# Side-chain swaps in a minibinder against L-2-amino-thiazoline-4-carboxylic acid hydrolase

Target, the hydrolase from Desulfobacterales: MEQAIPIEECAKQRLQVLVYAFTLFTKNLMEEGVDREKVKRASDKVWTIMGGLAAEQMKPLFGESITIASLEQVGAIAEQVHGIEVKRETSESGIRTEFIECPWQKATTELNVPKDWRFCATGHVAFTETLFKGLNPKSSYKLTKAMPDGDQICEGITSV

Starting minibinder, 63 residues: GRLLSPSEFLSKAVKQFREAFEEFAEEDGDDPDTDSYIFFGFLFFFLYFLLYFYDVILRFLRR

The two are predicted to dock like this:
Amino acid sequence: MEQAIPIEECAKQRLQVLVYAFTLFTKNLMEEGVDREKVKRASDKVWTIMGGLAAEQMKPLFGESITIASLEQVGAIAEQVHGIEVKRETSESGIRTEFIECPWQKATTELNVPKDWRFCATGHVAFTETLFKGLNPKSSYKLTKAMPDGDQICEGITSV
Amino acid sequence: GRLLSPSEFLSKAVKQFREAFEEFAEEDGDDPDTDSYIFFGFLFFFLYFLLYFYDVILRFLRR
Repeated sequence: MEQAIPIEECAKQRLQVLVYAFTLFTKNLMEEGVDREKVKRASDKVWTIMGGLAAEQMKPLFGESITIASLEQVGAIAEQVHGIEVKRETSESGIRTEFIECPWQKATTELNVPKDWRFCATGHVAFTETLFKGLNPKSSYKLTKAMPDGDQICEGITSV
Repeated sequence: GRLLSPSEFLSKAVKQFREAFEEFAEEDGDDPDTDSYIFFGFLFFFLYFLLYFYDVILRFLRR
């Protein structure tokens, strides 16, 4: 049997495995007594590197003029890579992104990770701000609502 | 700018991770074995994740 499931579903399953493994790794560090702030600092640094590398790879795709419409497309690619389902409202002045489905939130919930051990909000900002700034230094990104902080959804605001 | 080959992309990623580890170890300074374990554990998972990201970009180009 050459292929039991579609390629797209296989990619989704691989993402889920990686998200679970990552979540277990960070949970286990803190269960073994590694300082929470040290794990957070390392996580944020790594997400920052990821954002910068993503920006370098995406620059050739969008040319010299990075607009709010360009950042909308960039965000959509990043969300697809991270398995995140969103609703988006885009205007001339900015983008409001509502994060509907997040495998990172699901994994932390399913693996019973305490909320104060969850760094997805700061990692998300580190990645996304670095990515957008790397493409357009005038851009700004804020996470205005975060589920680890007790909100019902995550919400981000992008402006230029 | 041009799209980097997979080997160029990975080499650049490893270089940036190494530089960030040196900064992280300088900031913390107390337990280099634990620092090394944390950071290179993240590096291991994120190298696989970066390859997924690279594959998505290549698929986007071919639409």

The site was almost entirely helical. Its largely nonpolar middle included target L18, F22, F25, V46, W47, M50, L53 and V81, and its polar rim included target R14, K38, R41, K45, E56 and Q57. The binder met it with helix 1 and the aromatic-rich helix 2. Structures and binding outcomes alike came from computation, and none was measured.

Each variant was made from, and compared with, the best design so far, called the baseline. Residues not marked as the target's belong to the binder.

## Helix 2 and its flanks

The first variant was D28E+F45Y+F49A. D28 had formed salt bridges with target K38 and R41, F45 had touched target A21 and F25, and F49 had lain among target L15, W47, M50, H82 and W104. The predicted hold on the target was neither tighter nor looser. E28 kept the bridge to target R41, although E27 lost its own. Y45 added target L18, which was also the only partner of A49. The ring at 49 appeared dispensable here, unless the other swaps offset its loss.

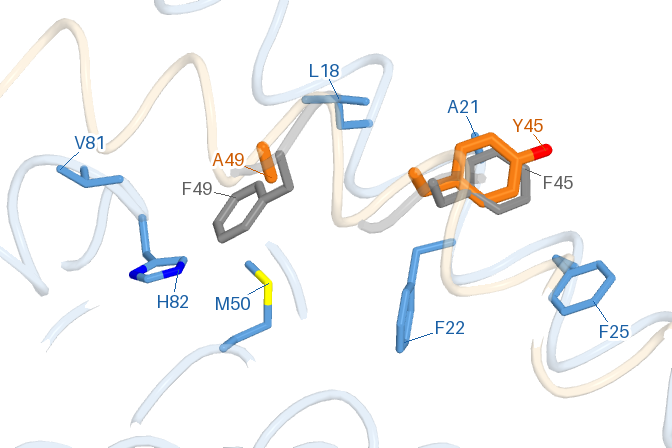
F45Y+F49A near target L18, F25, M50 and H82, with old side chains in gray, new ones in orange and target residues in blue. Dashes in these pictures mark polar contacts in a single prediction; the text counts only contacts that most of the models share.

F60I+L61F altered the end of helix 2, where F60 had rested on target L61 and I77, and binder L61 on target L61. Our model suggested that the pair did not appreciably affect recognition of the target. I60 kept the same partners and F61 added target P60, so these positions seemed to accept different hydrophobic shapes.

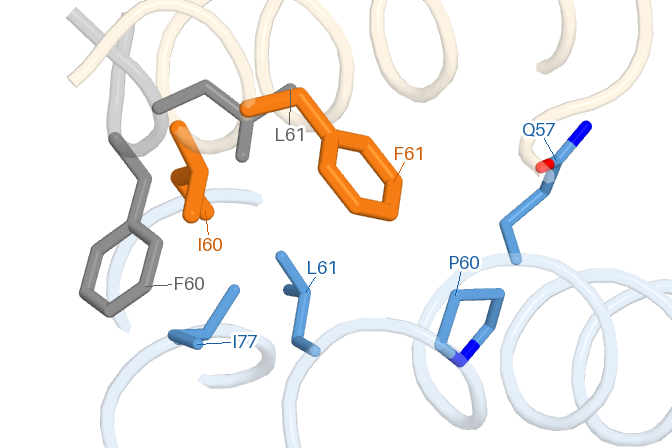
F60I+L61F beside target P60, L61 and I77.

In E23S+L61V, the swaps replaced a helix 1 glutamate paired with target K45 and the leucine facing target L61. Predicted binding remained comparable. S23 only grazed target K45, while V61 preserved the leucine's contact. The salt bridge may have been redundant, since E27 also paired with that lysine.

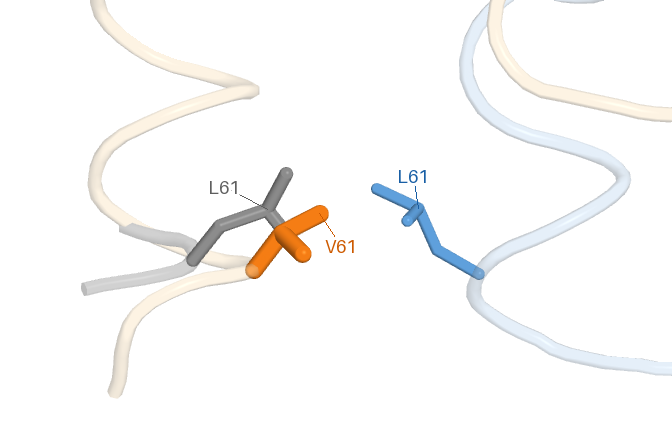
The binder's L61V swap opposite target L61.

R2Q+F53N changed a loop residue that had brushed target P60 and a helix 2 ring seated on target A54, M58 and V81. The computed hold was about as tight as before. Q2 stayed peripheral, and N53 touched target V81 and hydrogen-bonded to target H82. That bond, with small shifts in packing elsewhere, may have made up for the lost nonpolar surface.

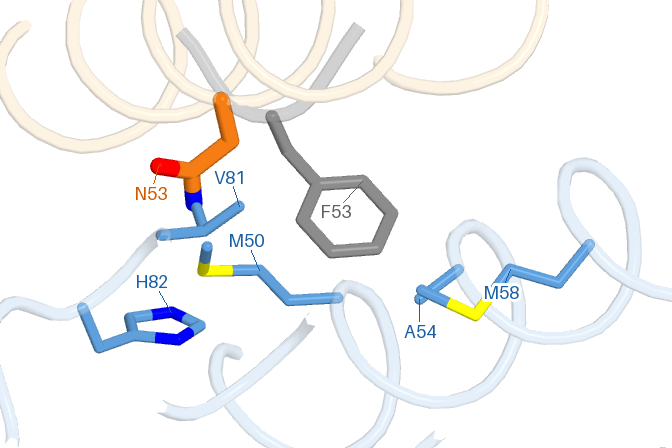
F53N among target A54, M58, V81 and H82.

## The nonpolar middle and adjoining edges

F24N+F49T exchanged a ring on each helix. F24 had lain along target K38, R41, A42 and K45, and F49 in the hollow around target W47 and M50. Our model suggested that these swaps hindered recognition. The binder could not be placed reliably, so no contacts were available to explain the result. Because alanine had been tolerated at 49, loss of F24 was a plausible cause, although threonine's poor fit to helices could also have contributed.

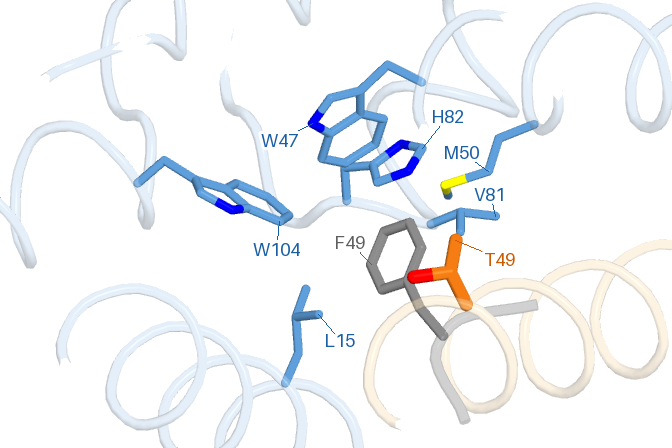
The F49T site with target L15, W47, M50, H82 and W104.

D28N+Y37E replaced the aspartate bridging target K38 and R41 and a helix 2 tyrosine lying on target F25 and L29. Modelled binding was comparable to the baseline's. N28 hydrogen-bonded to target R41, which lost its bridge to E27. E37 still touched target L29 but approached the like charge of target E32. Exposure to water at this edge may have softened the repulsion.

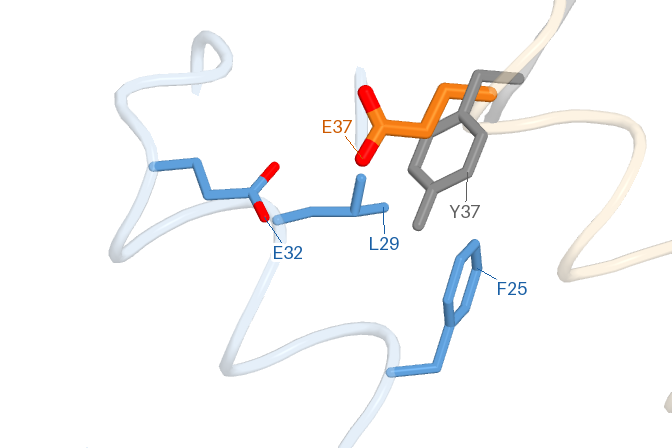
Y37E near target F25, L29 and E32.

Y37V+F42L+Y52I lay wholly within helix 2. Y37 had touched target F25 and L29, F42 had filled a pocket of target F22, F25, T26, A42, S43 and V46, and Y52 had lacked a steady partner. The predicted hold neither tightened nor loosened. V37 nearly lost contact, L42 no longer reached target T26 or S43, and I52 met target V81. Leucine apparently filled enough of the pocket in this setting, or I52 compensated.

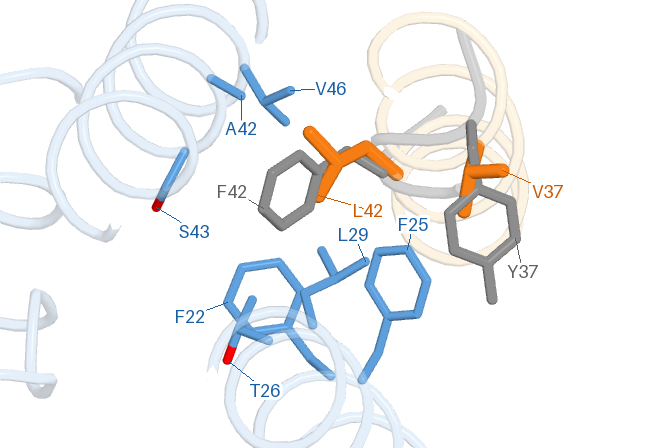
F42L+Y37V against target F22, F25, L29, A42 and V46.

L4M+V56I involved a leucine in the N-terminal loop that had skimmed target Q57 and a helix 2 valine on target V81. According to our model, recognition was essentially unaffected. M4 lay against target E56 and Q57, and I56 stayed on target V81. The added contact seemed to count for little here, and the starting design remained the baseline.

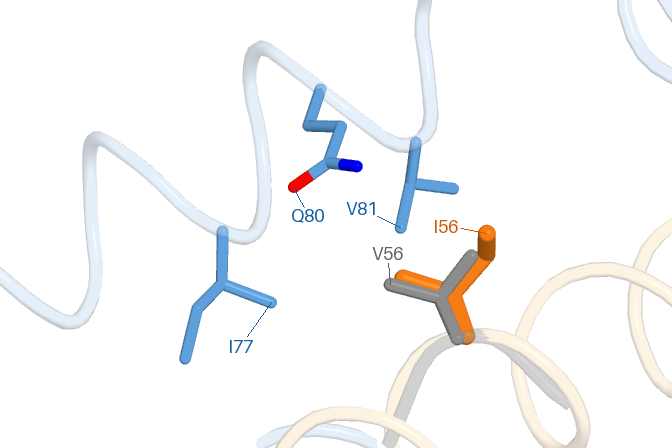
V56I beside target I77, Q80 and V81.

T34E+F49Y changed a helix 2 threonine that had touched target V34 and added a hydroxyl to the ring among target L15, W47, M50, H82 and W104. Predicted binding improved, and this variant became the baseline. E34 kept its contact and formed a salt bridge with target K38. Y49 sat against target L18, M50 and H82 and hydrogen-bonded to that histidine, while F45 moved from target A21 and F25 to target V46 and W47. Both swaps gave a polar target group a complementary partner, which probably helped, but their shares could not be separated.

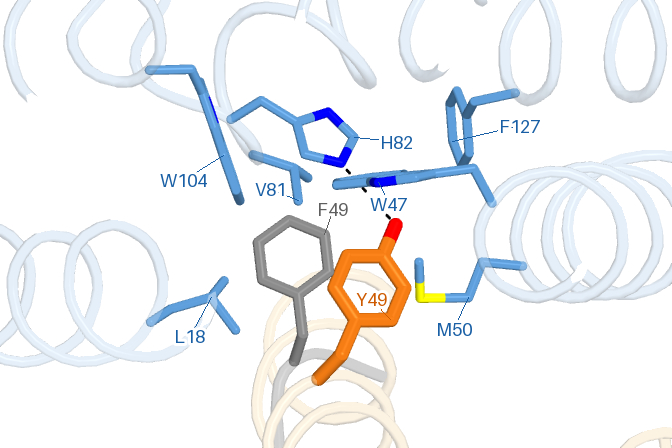
F49Y among target L18, W47, M50, H82 and F127.

In L3T+F42H, loop residue L3 had only brushed target Q57 and P60, whereas F42 had occupied the pocket beside target F22 and F25. The predicted hold was far looser. T3 touched target Q57. H42 stayed in the pocket but lost target T26 and V46, and F45 also left that valine. Burying a polar imidazole among nonpolar groups was the likelier cost, although L3T was not tested alone.

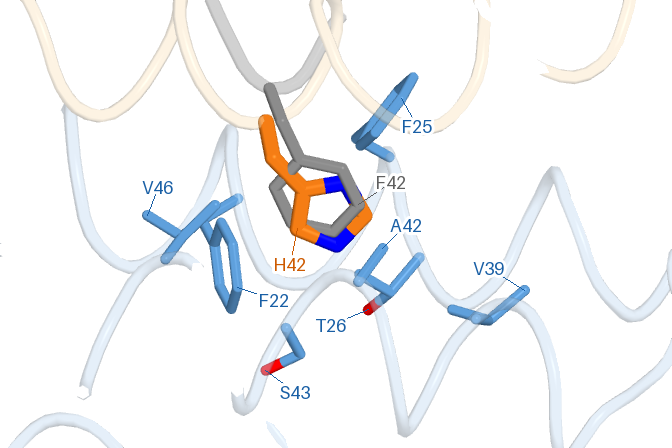
F42H with target F22, F25, T26, A42, S43 and V46.

## The polar rim

L4M+Y52H came next. In this baseline, L4 had grazed target E56 and Q57, while Y52 had lain against target R14, L15 and V81 and hydrogen-bonded to the valine's backbone. Our model suggested that the pair enhanced recognition, and both swaps were carried forward. H52 retained those interactions, reached target L18 and added a hydrogen bond to target R14, whose backbone lost a bond from Y48. M4 settled on target E56 and Q57, with a backbone hydrogen bond to the latter. L4M had been neutral alongside V56I, which pointed toward the compact, hydrogen-bonding histidine, but that comparison involved a different baseline.

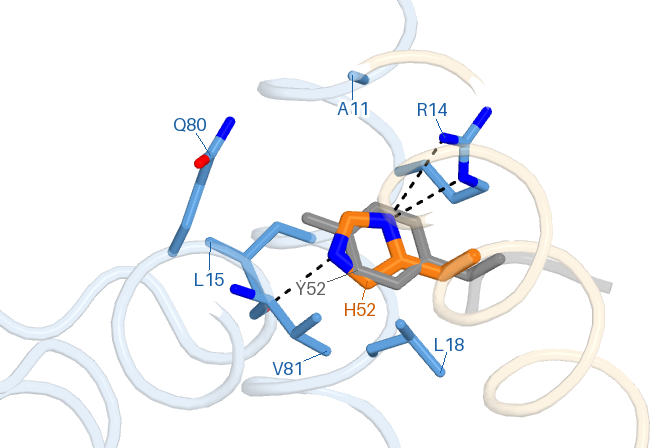
Y52H near target R14, L15, L18 and V81.

K12H+F60I replaced a helix 1 lysine, which had touched target L53 and formed a salt bridge with target E56, and the ring on target I77. Computed binding remained comparable. H12 hydrogen-bonded to target E56 and I60 kept target I77, while the N-terminal loop shed some contacts. A hydrogen bond seemed an adequate substitute for the ion pair at this position.

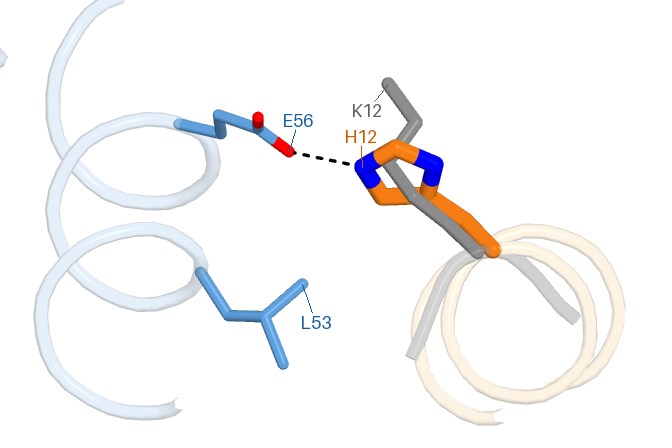
K12H beside target L53 and E56.

I38V+D55S+F60V shortened side chains along helix 2. I38 had touched target L29 and K38, D55 had formed a salt bridge with target R14, and F60 had rested on target I77. The predicted hold was tighter, making this the new baseline. V38 touched target L29 and V34, S55 hydrogen-bonded to target R14, and V60 kept its partner. Elsewhere, D30 gained a bridge to target K38, Y37 hydrogen-bonded to target E32, and R59 was no longer near the like charge of target R14. The benefit may have come from these neighboring adjustments, and no single swap could be credited.

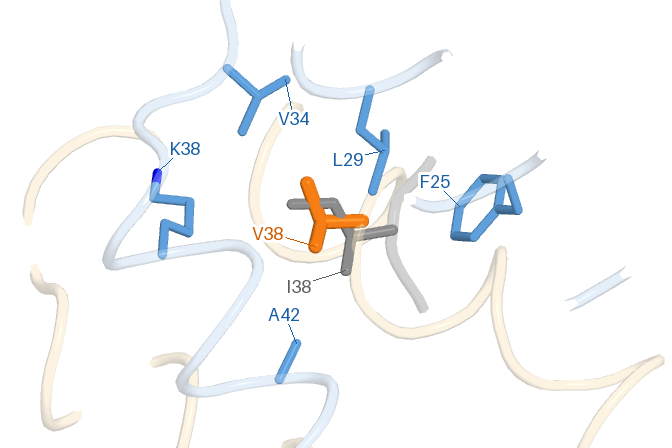
I38V among target L29, V34 and K38.

L3Q+D31R changed loop residues only: L3 had rested on target Q57, and D31 had made glancing contact with target K38. Our model suggested that recognition was greatly hindered. Q3 kept target Q57, R31 found no steady partner, and M4 lost its contacts with target E56 and Q57. Arginine may have weakened the acidic patch facing target K38, or glutamine may have unsettled the N-terminal loop. The contact changes alone did not clearly explain so large a drop.

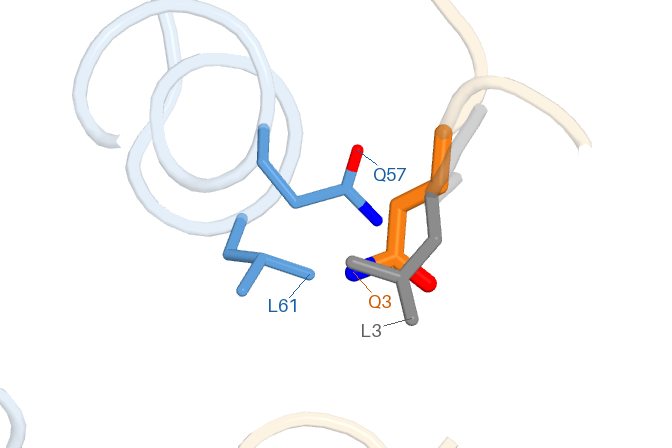
L3Q near target Q57 and L61.

## The pocket around binder position 42

D28G+F42W removed the carboxylate paired with target K38 and R41 and enlarged the ring enclosed by target F22, F25, T26, A42, S43 and V46. Predicted binding deteriorated sharply. G28 scarcely reached target R41, W42 lost target T26, and Y37, V38 and F45 each gave up an interaction. The bulky indole may have displaced this stretch of helix 2. Asparagine had been tolerated at 28, so lost charge alone seemed an unlikely cause, although glycine could have destabilized helix 1.

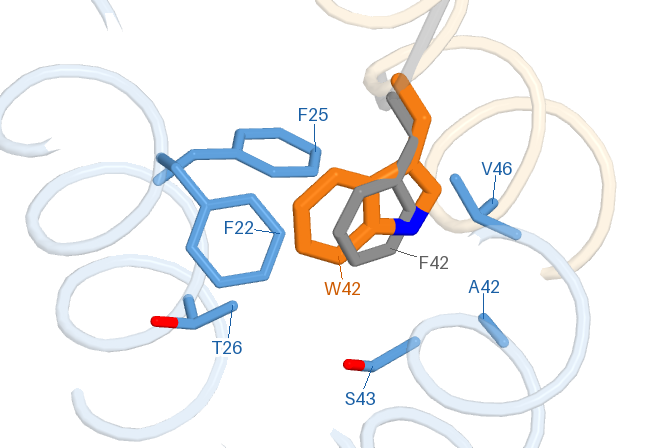
F42W with target F22, F25, T26, A42, S43 and V46.

In Q16L+F42L+H52Q, helix 1 residue Q16 had touched target L53 and hydrogen-bonded to target E56, F42 had filled its pocket, and H52 had bonded to target R14 and the backbone of target V81. The modelled hold was much looser. L16 kept only target L53, L42 lost target T26 and V46, and Q52 hardly reached target V81. F42L had been tolerated in an earlier combination, so the lost hydrogen bonds at 16 and 52 probably contributed, perhaps together with poorer filling of the pocket.

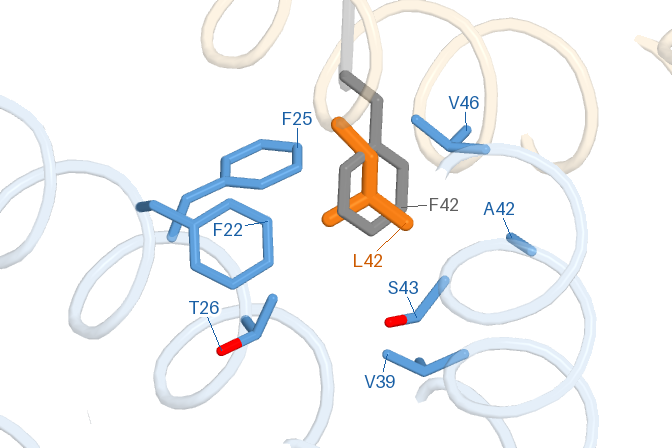
F42L with target F22, F25, T26, A42, S43 and V46.

## The interface as a whole

The best design carried L4M+T34E+I38V+F49Y+Y52H+D55S+F60V. It was predicted to bind far better than the starting design, and its interface was modelled with confidence.

Final minibinder: GRLMSPSEFLSKAVKQFREAFEEFAEEDGDDPDEDSYVFFGFLFFFLYYLLHFYSVILRVLRR

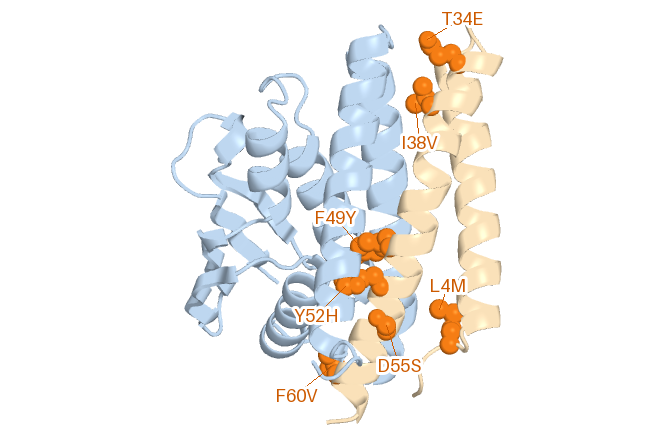
The final complex, with the target in pale blue, the binder in pale orange and side chains that differ from the start as orange spheres.

The predictions favored an aromatic face on helix 2, with F42, F45, F46 and Y49 covering the target's nonpolar middle. Phenylalanine was the safest choice at 42, where leucine was tolerated in only one setting. Beside this core, the favored designs used rings that could both pack and hydrogen-bond: tyrosine at 49 for target H82, and histidine at 52 for target R14 and V81.

At the rim, the predictions favored acidic side chains at 27, 28, 30, 34 and 35 facing target K38, R41 and K45, with F24 lying along the same patch, although individual salt bridges were often expendable. M4, K12 and Q16 covered the region of target L53, E56 and Q57. Small side chains suited 38 and 55 in combination, and 60 and 61 accepted several hydrophobic shapes.

The changes to avoid, each inferred from combined swaps, were a polar or oversized ring at 42, loss of the ring at 24 together with threonine at 49, glycine at 28, arginine at 31 together with glutamine at 3, and removal of the hydrogen bonds made by Q16 and H52.